# Substitutions in an antibody against a heavy metal-associated domain protein

The target is a heavy metal-associated domain protein from Subdoligranulum.

Target sequence: MPDDTGGRQHRRFPTTNKNQEDRILMKKMMKVEGMHCAGCSGRLKRLLEALPAVESAAADHAAGTAEVTLKSDLSADALKATVEKAGFTLVSVESAG

Starting antibody Fv, numbered sequentially along its heavy (H:) and light (L:) chains: VH: EVQLVQSGAEVKKPGSSVKVSCKASGGTISNYIVSWVRQAPGQGLEWMGGYNLASGTINYAQKFQGRVTITADESTSTAYMELSSLRSEDTAVYYCARSPDIPEEDAGDDPNWFAYWGQGTLVTVSS VL: DIQMTQSPSSLSASVGDRVTITCRASQSILAFFNWYQQKPGKAPKLLIYDALLLQSGVPSRFSGSGSGTDFTLTISSLQPEDFATYYCQQDKSFPLTFGQGTKLEIK

All structures and binding changes here come from computational prediction, not from measurement.

## Variant 1: L:F94K

Problem: L:Phe94 in CDR-L3 has no steady contact with the target. What happens when it becomes lysine?

Solution: The variant is a better predicted binder and becomes the current lead. The lysine makes no lasting contact either, but H:Asp106 gains a salt bridge to target Lys45, so the benefit may be indirect.

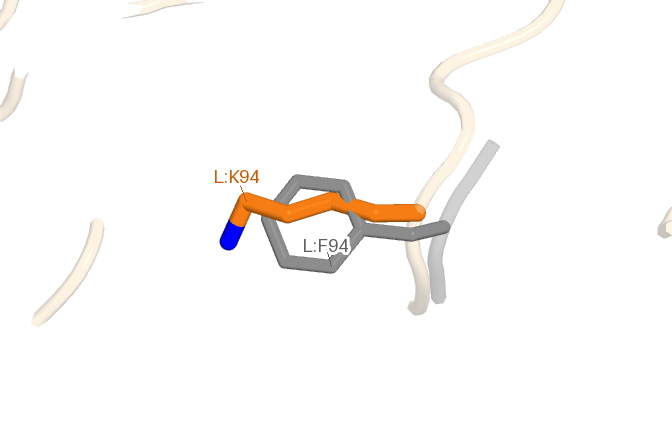
L:F94K, with the old side chain gray and the new one orange; target residues, blue in close-ups, are too distant to appear. Dashes in these pictures mark polar contacts in a single prediction; a bond that most other predictions lack is treated as absent in the text.

## Variant 2: L:L30I

Problem: L:Leu30 in CDR-L1 rests against Phe88 in a target loop. How does its isomer isoleucine compare?

Solution: The predicted effect is negative, so leucine stays. Isoleucine only grazes target Ala86 and Gly87, and framework residue L:Ser67 loses its hydrogen bond to the backbone of target Lys85. Leucine's shape probably fits this spot better.

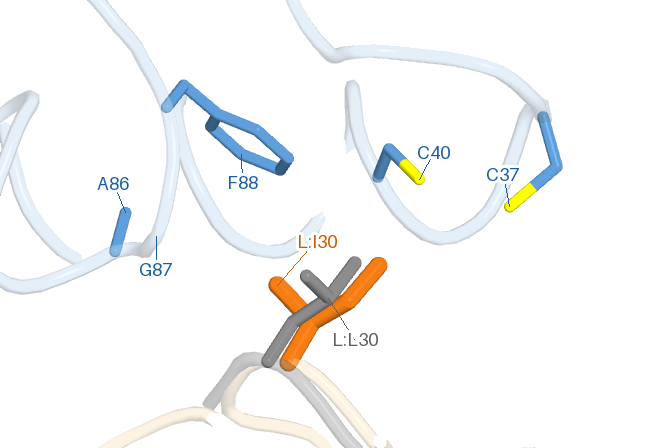
L:L30I with target Cys37, Cys40, Ala86, Gly87 and Phe88.

## Variant 3: L:L53K

Problem: L:Leu53 in CDR-L2 lies against Arg46 and Leu47 on a target helix. What does lysine do here?

Solution: It is predicted to destabilize the complex greatly and is dropped. The model finds no reliable binding arrangement. Plausibly, lysine gives up hydrophobic packing while bringing a positive charge near target Arg46.

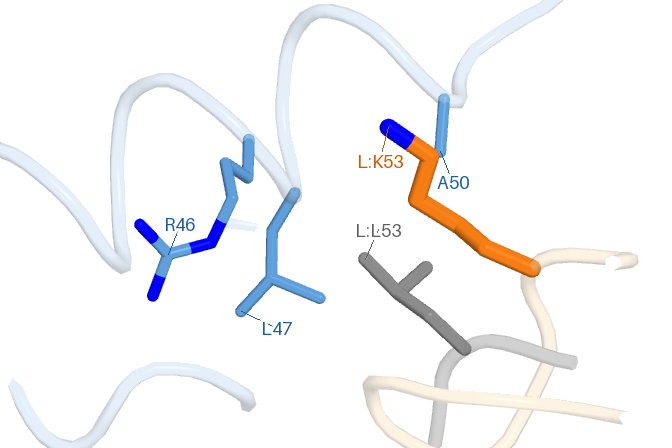
L:L53K with target Arg46, Leu47 and Ala50.

## Variant 4: L:F32Y

Problem: L:Phe32 in CDR-L1 contacts target Cys37, Gly39, Cys40 and Arg43. What follows from adding tyrosine's hydroxyl?

Solution: The variant is expected to be a far weaker binder, and phenylalanine remains. The antibody can no longer be placed with confidence. The ring may sit too snugly against the helix to leave room for a polar group.

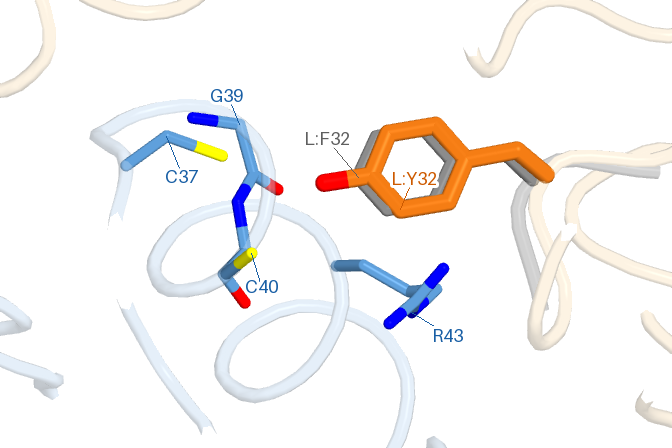
L:F32Y with target Cys37, Gly39, Cys40 and Arg43.

## Variant 5: H:W113F

Problem: H:Trp113 in CDR-H3 leans on target Arg46. How does the smaller phenylalanine fare?

Solution: The substitution is predicted to stabilize the complex and joins L:F94K in the current lead. Phenylalanine touches the same arginine, so the contacts do not explain the gain. A smaller ring may simply be easier to accommodate.

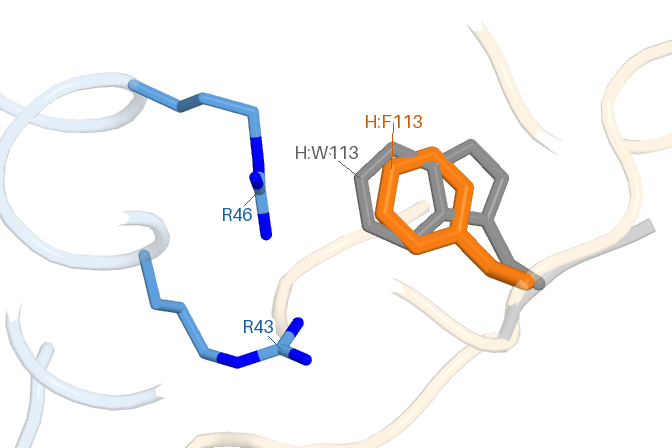
H:W113F with target Arg43 and Arg46.

## Variant 6: L:D50N

Problem: L:Asp50 in CDR-L2 forms salt bridges with target Arg43 and Arg46 and packs against Arg43 and Leu47. What if it becomes asparagine?

Solution: This is a poorer predicted binder, and the current lead stands. Asparagine keeps the packing but loses the salt bridges, suggesting that the charge matters. Elsewhere, L:Phe32 gains contact with target Cys37, while H:Glu105 loses its salt bridge to target Lys45.

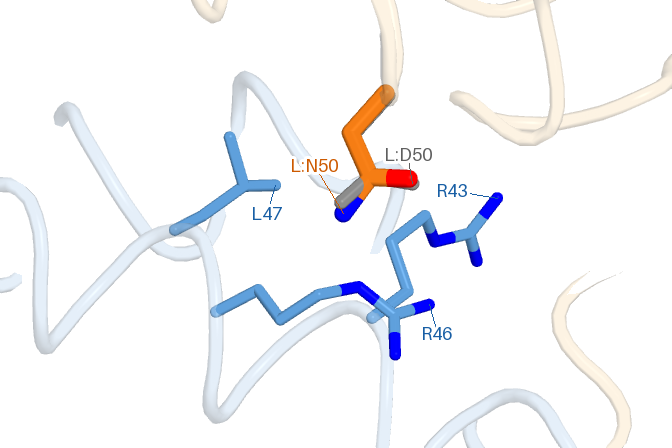
L:D50N with target Arg43, Arg46 and Leu47.

## Variant 7: H:D106K

Problem: H:Asp106 in CDR-H3 lies against target Lys45 and forms a salt bridge with it. What does reversing its charge do?

Solution: The predicted effect is strongly negative, so aspartate stays. The new lysine finds no steady partner. H:Glu105 loses its bridge to target Lys45 and H:Phe113 leaves target Arg46, although L:Ser67 now touches target Lys85. Repulsion from Lys45 probably displaces the loop.

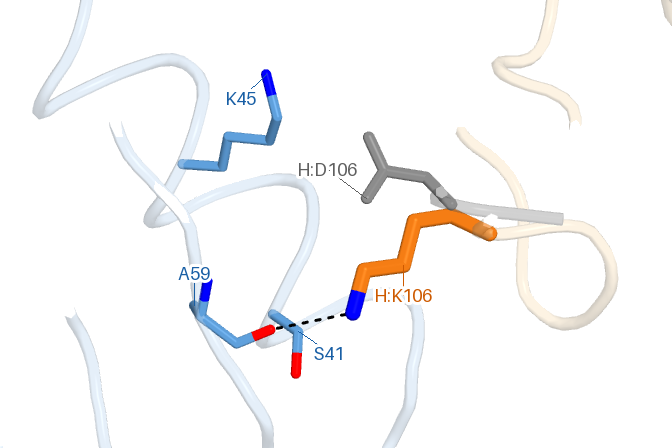
H:D106K with target Ser41, Lys45 and Ala59.

## Variant 8: L:D50E

Problem: L:Asp50 pairs with target Arg43 and Arg46 and touches Leu47. How does glutamate, with the same charge and a longer reach, compare?

Solution: A much weaker binder is expected, and the substitution is discarded. No dependable model of the complex emerges. The extra methylene may push the carboxylate out of position, implying that length matters as well as charge.

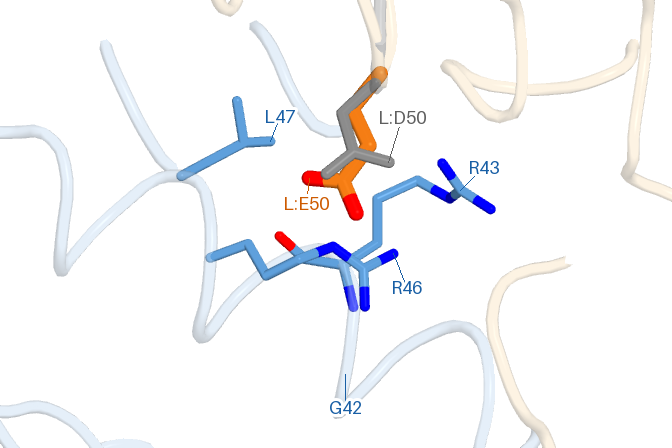
L:D50E, laid onto the earlier design's pose, with target Gly42, Arg43, Arg46 and Leu47.

## Variant 9: H:P103E

Problem: H:Pro103 in CDR-H3 just brushes target Lys45. What comes of placing glutamate there?

Solution: Predicted binding is about the same, and proline is retained. Glutamate makes no consistent contact, and H:Glu105 loses its bridge to target Lys45. An added acid apparently offers little without a partner.

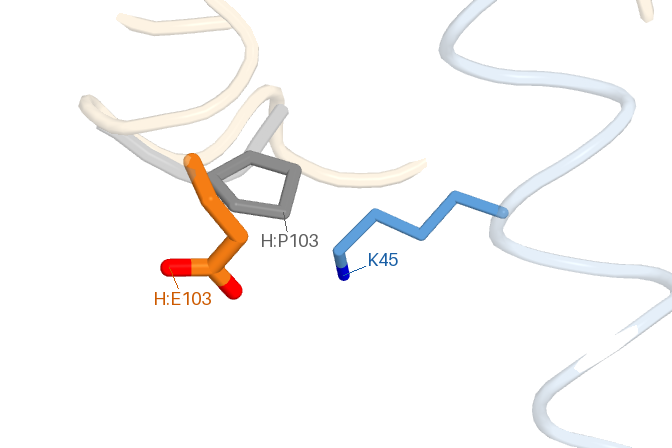
H:P103E with target Lys45.

## Variant 10: L:A31L

Problem: L:Ala31 in CDR-L1 touches target Ala86. What does the bulkier leucine change?

Solution: The predicted effect is roughly neutral, leaving the current lead in place. Leucine contacts target Arg43 and Ala86, and its backbone hydrogen-bonds to Arg43. The cost of fitting this particular shape may offset the added contact.

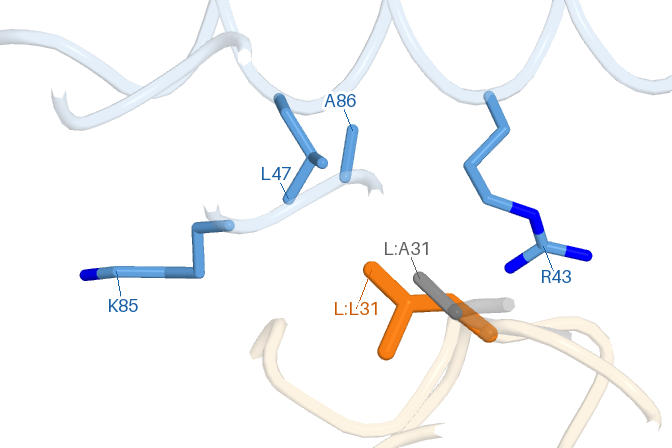
L:A31L with target Arg43, Leu47, Lys85 and Ala86.

## Variant 11: H:D109V

Problem: H:Asp109 in CDR-H3 forms a salt bridge with target Arg46. How does valine do in its place?

Solution: The variant is a far poorer predicted binder and is set aside. How it would sit on the target is uncertain. Valine cannot pair with arginine's charge, and its branching may also distort the loop.

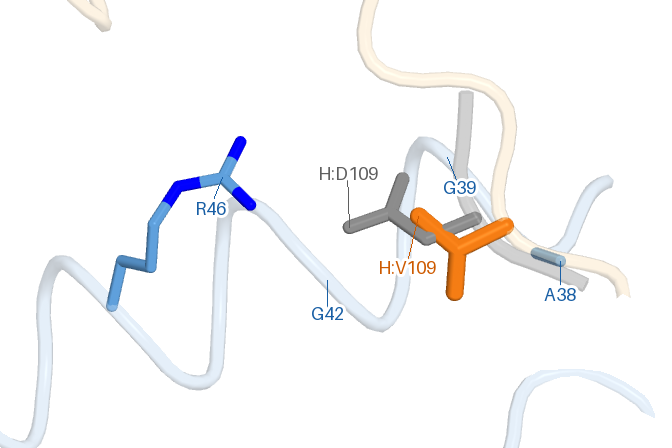
H:D109V with target Ala38, Gly39, Gly42 and Arg46.

## Variant 12: L:L53E

Problem: L:Leu53 packs against target Arg46 and Leu47. What happens with a negatively charged glutamate here?

Solution: Marked destabilization of the complex is predicted, so leucine stays. The model settles on no convincing placement. Since both lysine and glutamate fare badly, this position probably needs a nonpolar surface against target Leu47 and the hydrocarbon stem of Arg46.

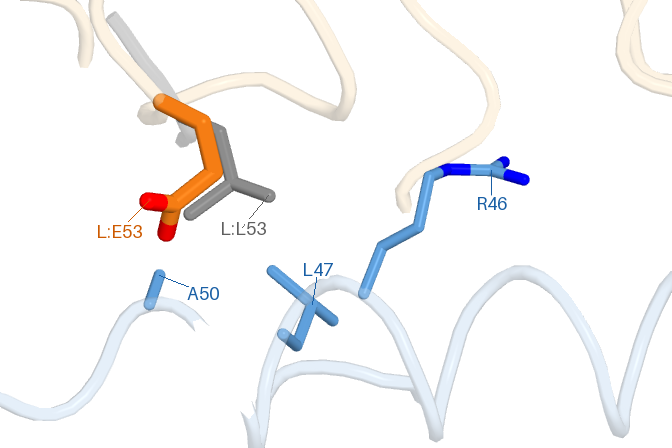
L:L53E with target Arg46, Leu47 and Ala50.

## Variant 13: L:A31I

Problem: L:Ala31 sits against target Ala86. What is the effect of beta-branched isoleucine?

Solution: The variant is expected to be a stronger binder, and L:A31I joins L:F94K and H:W113F in the current lead. Isoleucine contacts target Arg43, Leu47 and Ala86, while L:Asp50 ceases to touch Leu47. Leucine at this position did not engage Leu47, so isoleucine's shape probably fills the space better.

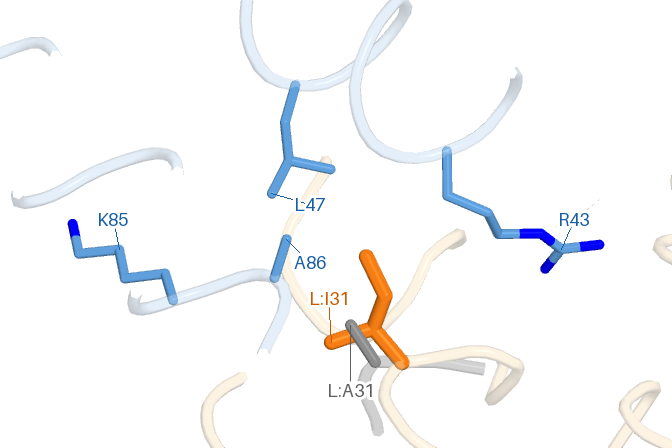
L:A31I with target Arg43, Leu47, Lys85 and Ala86.

## Variant 14: L:D50V

Problem: L:Asp50 now lies against target Arg43 and bridges to Arg43 and Arg46. How does valine fare in this setting?

Solution: It is predicted to destabilize the complex severely and is not kept. Valine touches target Arg43 and Leu47 without forming salt bridges, and H:Glu105 loses its bridge to target Lys45. Taken with asparagine and glutamate, this suggests a need for a short, acidic side chain.

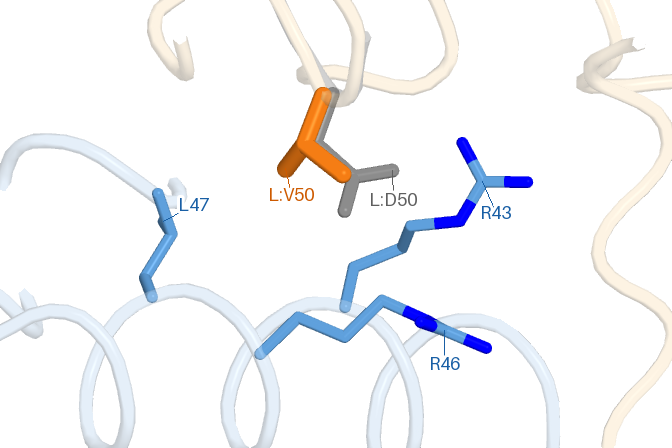
L:D50V with target Arg43, Arg46 and Leu47.

## Variant 15: H:N112Y

Problem: H:Asn112 in CDR-H3 makes glancing contact with target Arg43. What does a large tyrosine ring do?

Solution: Predicted binding hardly moves, and asparagine remains. Tyrosine also only skims the arginine, so its added bulk probably lies outside the interface.

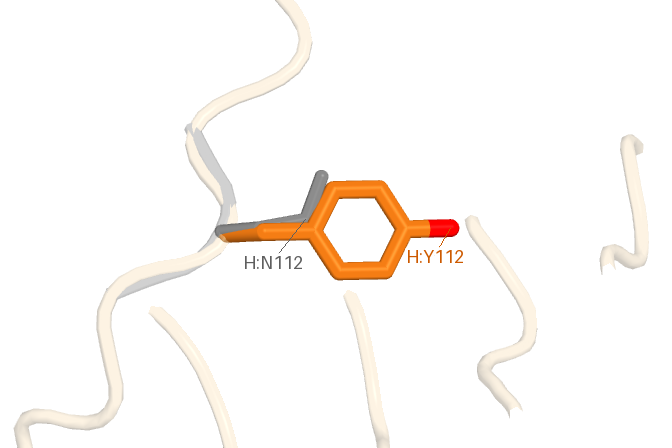
H:N112Y, with no target residue near enough to be drawn.

## Variant 16: L:D91E

Problem: L:Asp91 in CDR-L3 forms a salt bridge with target Arg43. What if it is lengthened to glutamate?

Solution: This is a comparable predicted binder, so the current lead is unchanged. Glutamate preserves the bridge and also packs against the arginine. This site seems more tolerant of length than L:Asp50.

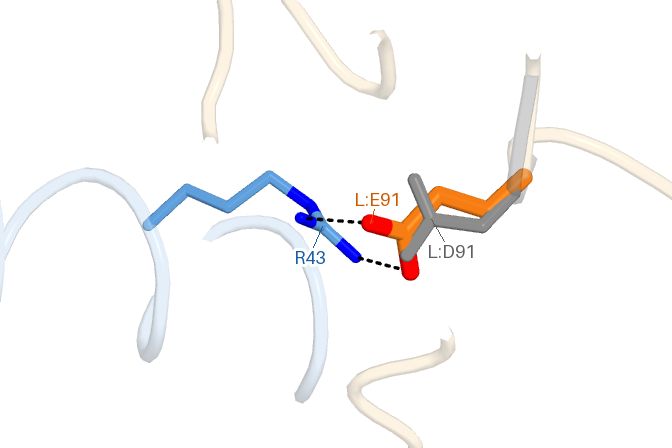
L:D91E with target Arg43.

## Variant 17: L:L30F

Problem: In the current lead, L:Leu30 lightly touches target Cys40, Ala86 and Phe88. How does phenylalanine compare?

Solution: A weaker binder is expected, and leucine is kept. The ring rests on target Gly87 instead. With isoleucine also unfavorable, shape appears to matter here beyond hydrophobicity alone.

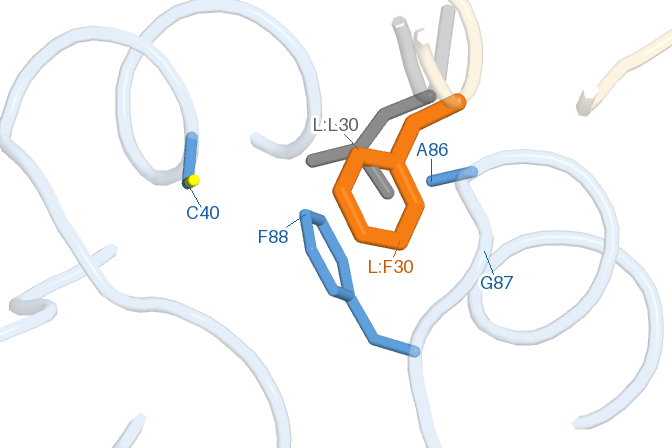
L:L30F with target Cys40, Ala86, Gly87 and Phe88.

## Variant 18: L:L52P

Problem: L:Leu52 in CDR-L2 lies against target Lys85. What follows when it becomes proline?

Solution: Little change in binding is predicted, and the substitution is not adopted. Proline scarcely reaches the lysine, while H:Phe113 gains contact with target Arg43. Either leucine contributes little or the new contact compensates.

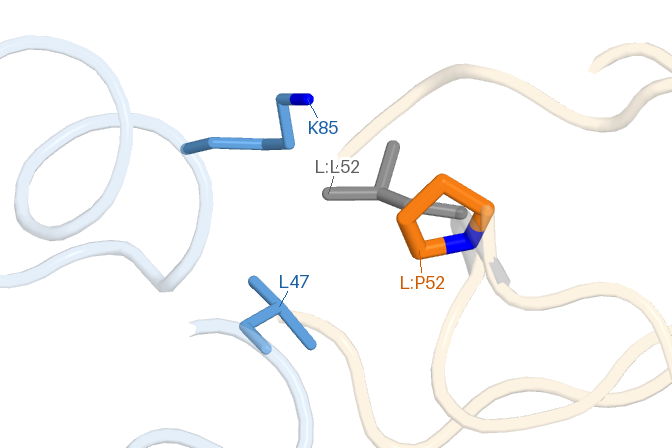
L:L52P with target Leu47 and Lys85.

## The design with L:F94K, H:W113F and L:A31I

The best design overall carries these three substitutions. It is a far better predicted binder than the starting antibody, though confidence in its modelled interface is only moderate.

Final sequence: VH: EVQLVQSGAEVKKPGSSVKVSCKASGGTISNYIVSWVRQAPGQGLEWMGGYNLASGTINYAQKFQGRVTITADESTSTAYMELSSLRSEDTAVYYCARSPDIPEEDAGDDPNFFAYWGQGTLVTVSS VL: DIQMTQSPSSLSASVGDRVTITCRASQSILIFFNWYQQKPGKAPKLLIYDALLLQSGVPSRFSGSGSGTDFTLTISSLQPEDFATYYCQQDKSKPLTFGQGTKLEIK

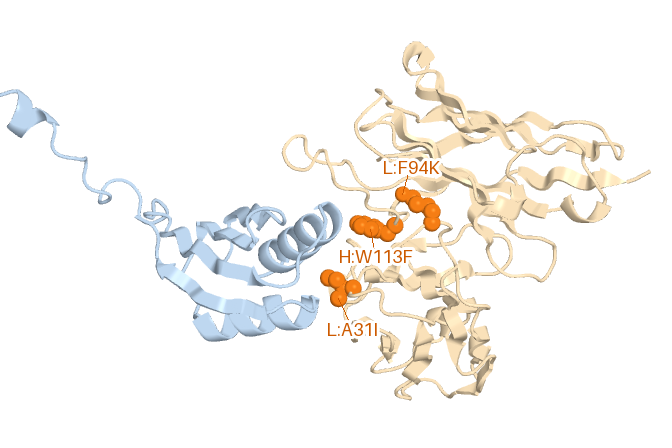
The whole final complex, with the target pale blue, the binder pale orange and the side chains from L:F94K, H:W113F and L:A31I as orange spheres.

## What this target wants from a binder

The predictions favor acidic side chains facing the target's basic helix. L:Asp50 pairs with target Arg43 and Arg46, L:Asp91 with Arg43, H:Asp109 with Arg46, and H:Glu105 and H:Asp106 with Lys45. L:Asp50 seems to need both its charge and its short length, whereas L:Asp91 tolerates glutamate.

Around these charges, the predictions favor closely fitted nonpolar residues. L:Phe32 covers target Gly39, Cys40 and Arg43, and L:Leu53 lies against target Arg46 and Leu47. L:Ile31 spans target Arg43, Leu47 and Ala86, while H:Phe113 is preferred to tryptophan beside target Arg46. L:Lys94 is also favored, despite having no steady contact.

The models argue most strongly against replacing L:Asp50 with glutamate or valine, reversing the charge of H:Asp106, exchanging H:Asp109 for valine, putting either charge at L:Leu53, or adding a hydroxyl to L:Phe32. Asparagine at L:Asp50 and isoleucine or phenylalanine at L:Leu30 are also best avoided, with smaller predicted costs.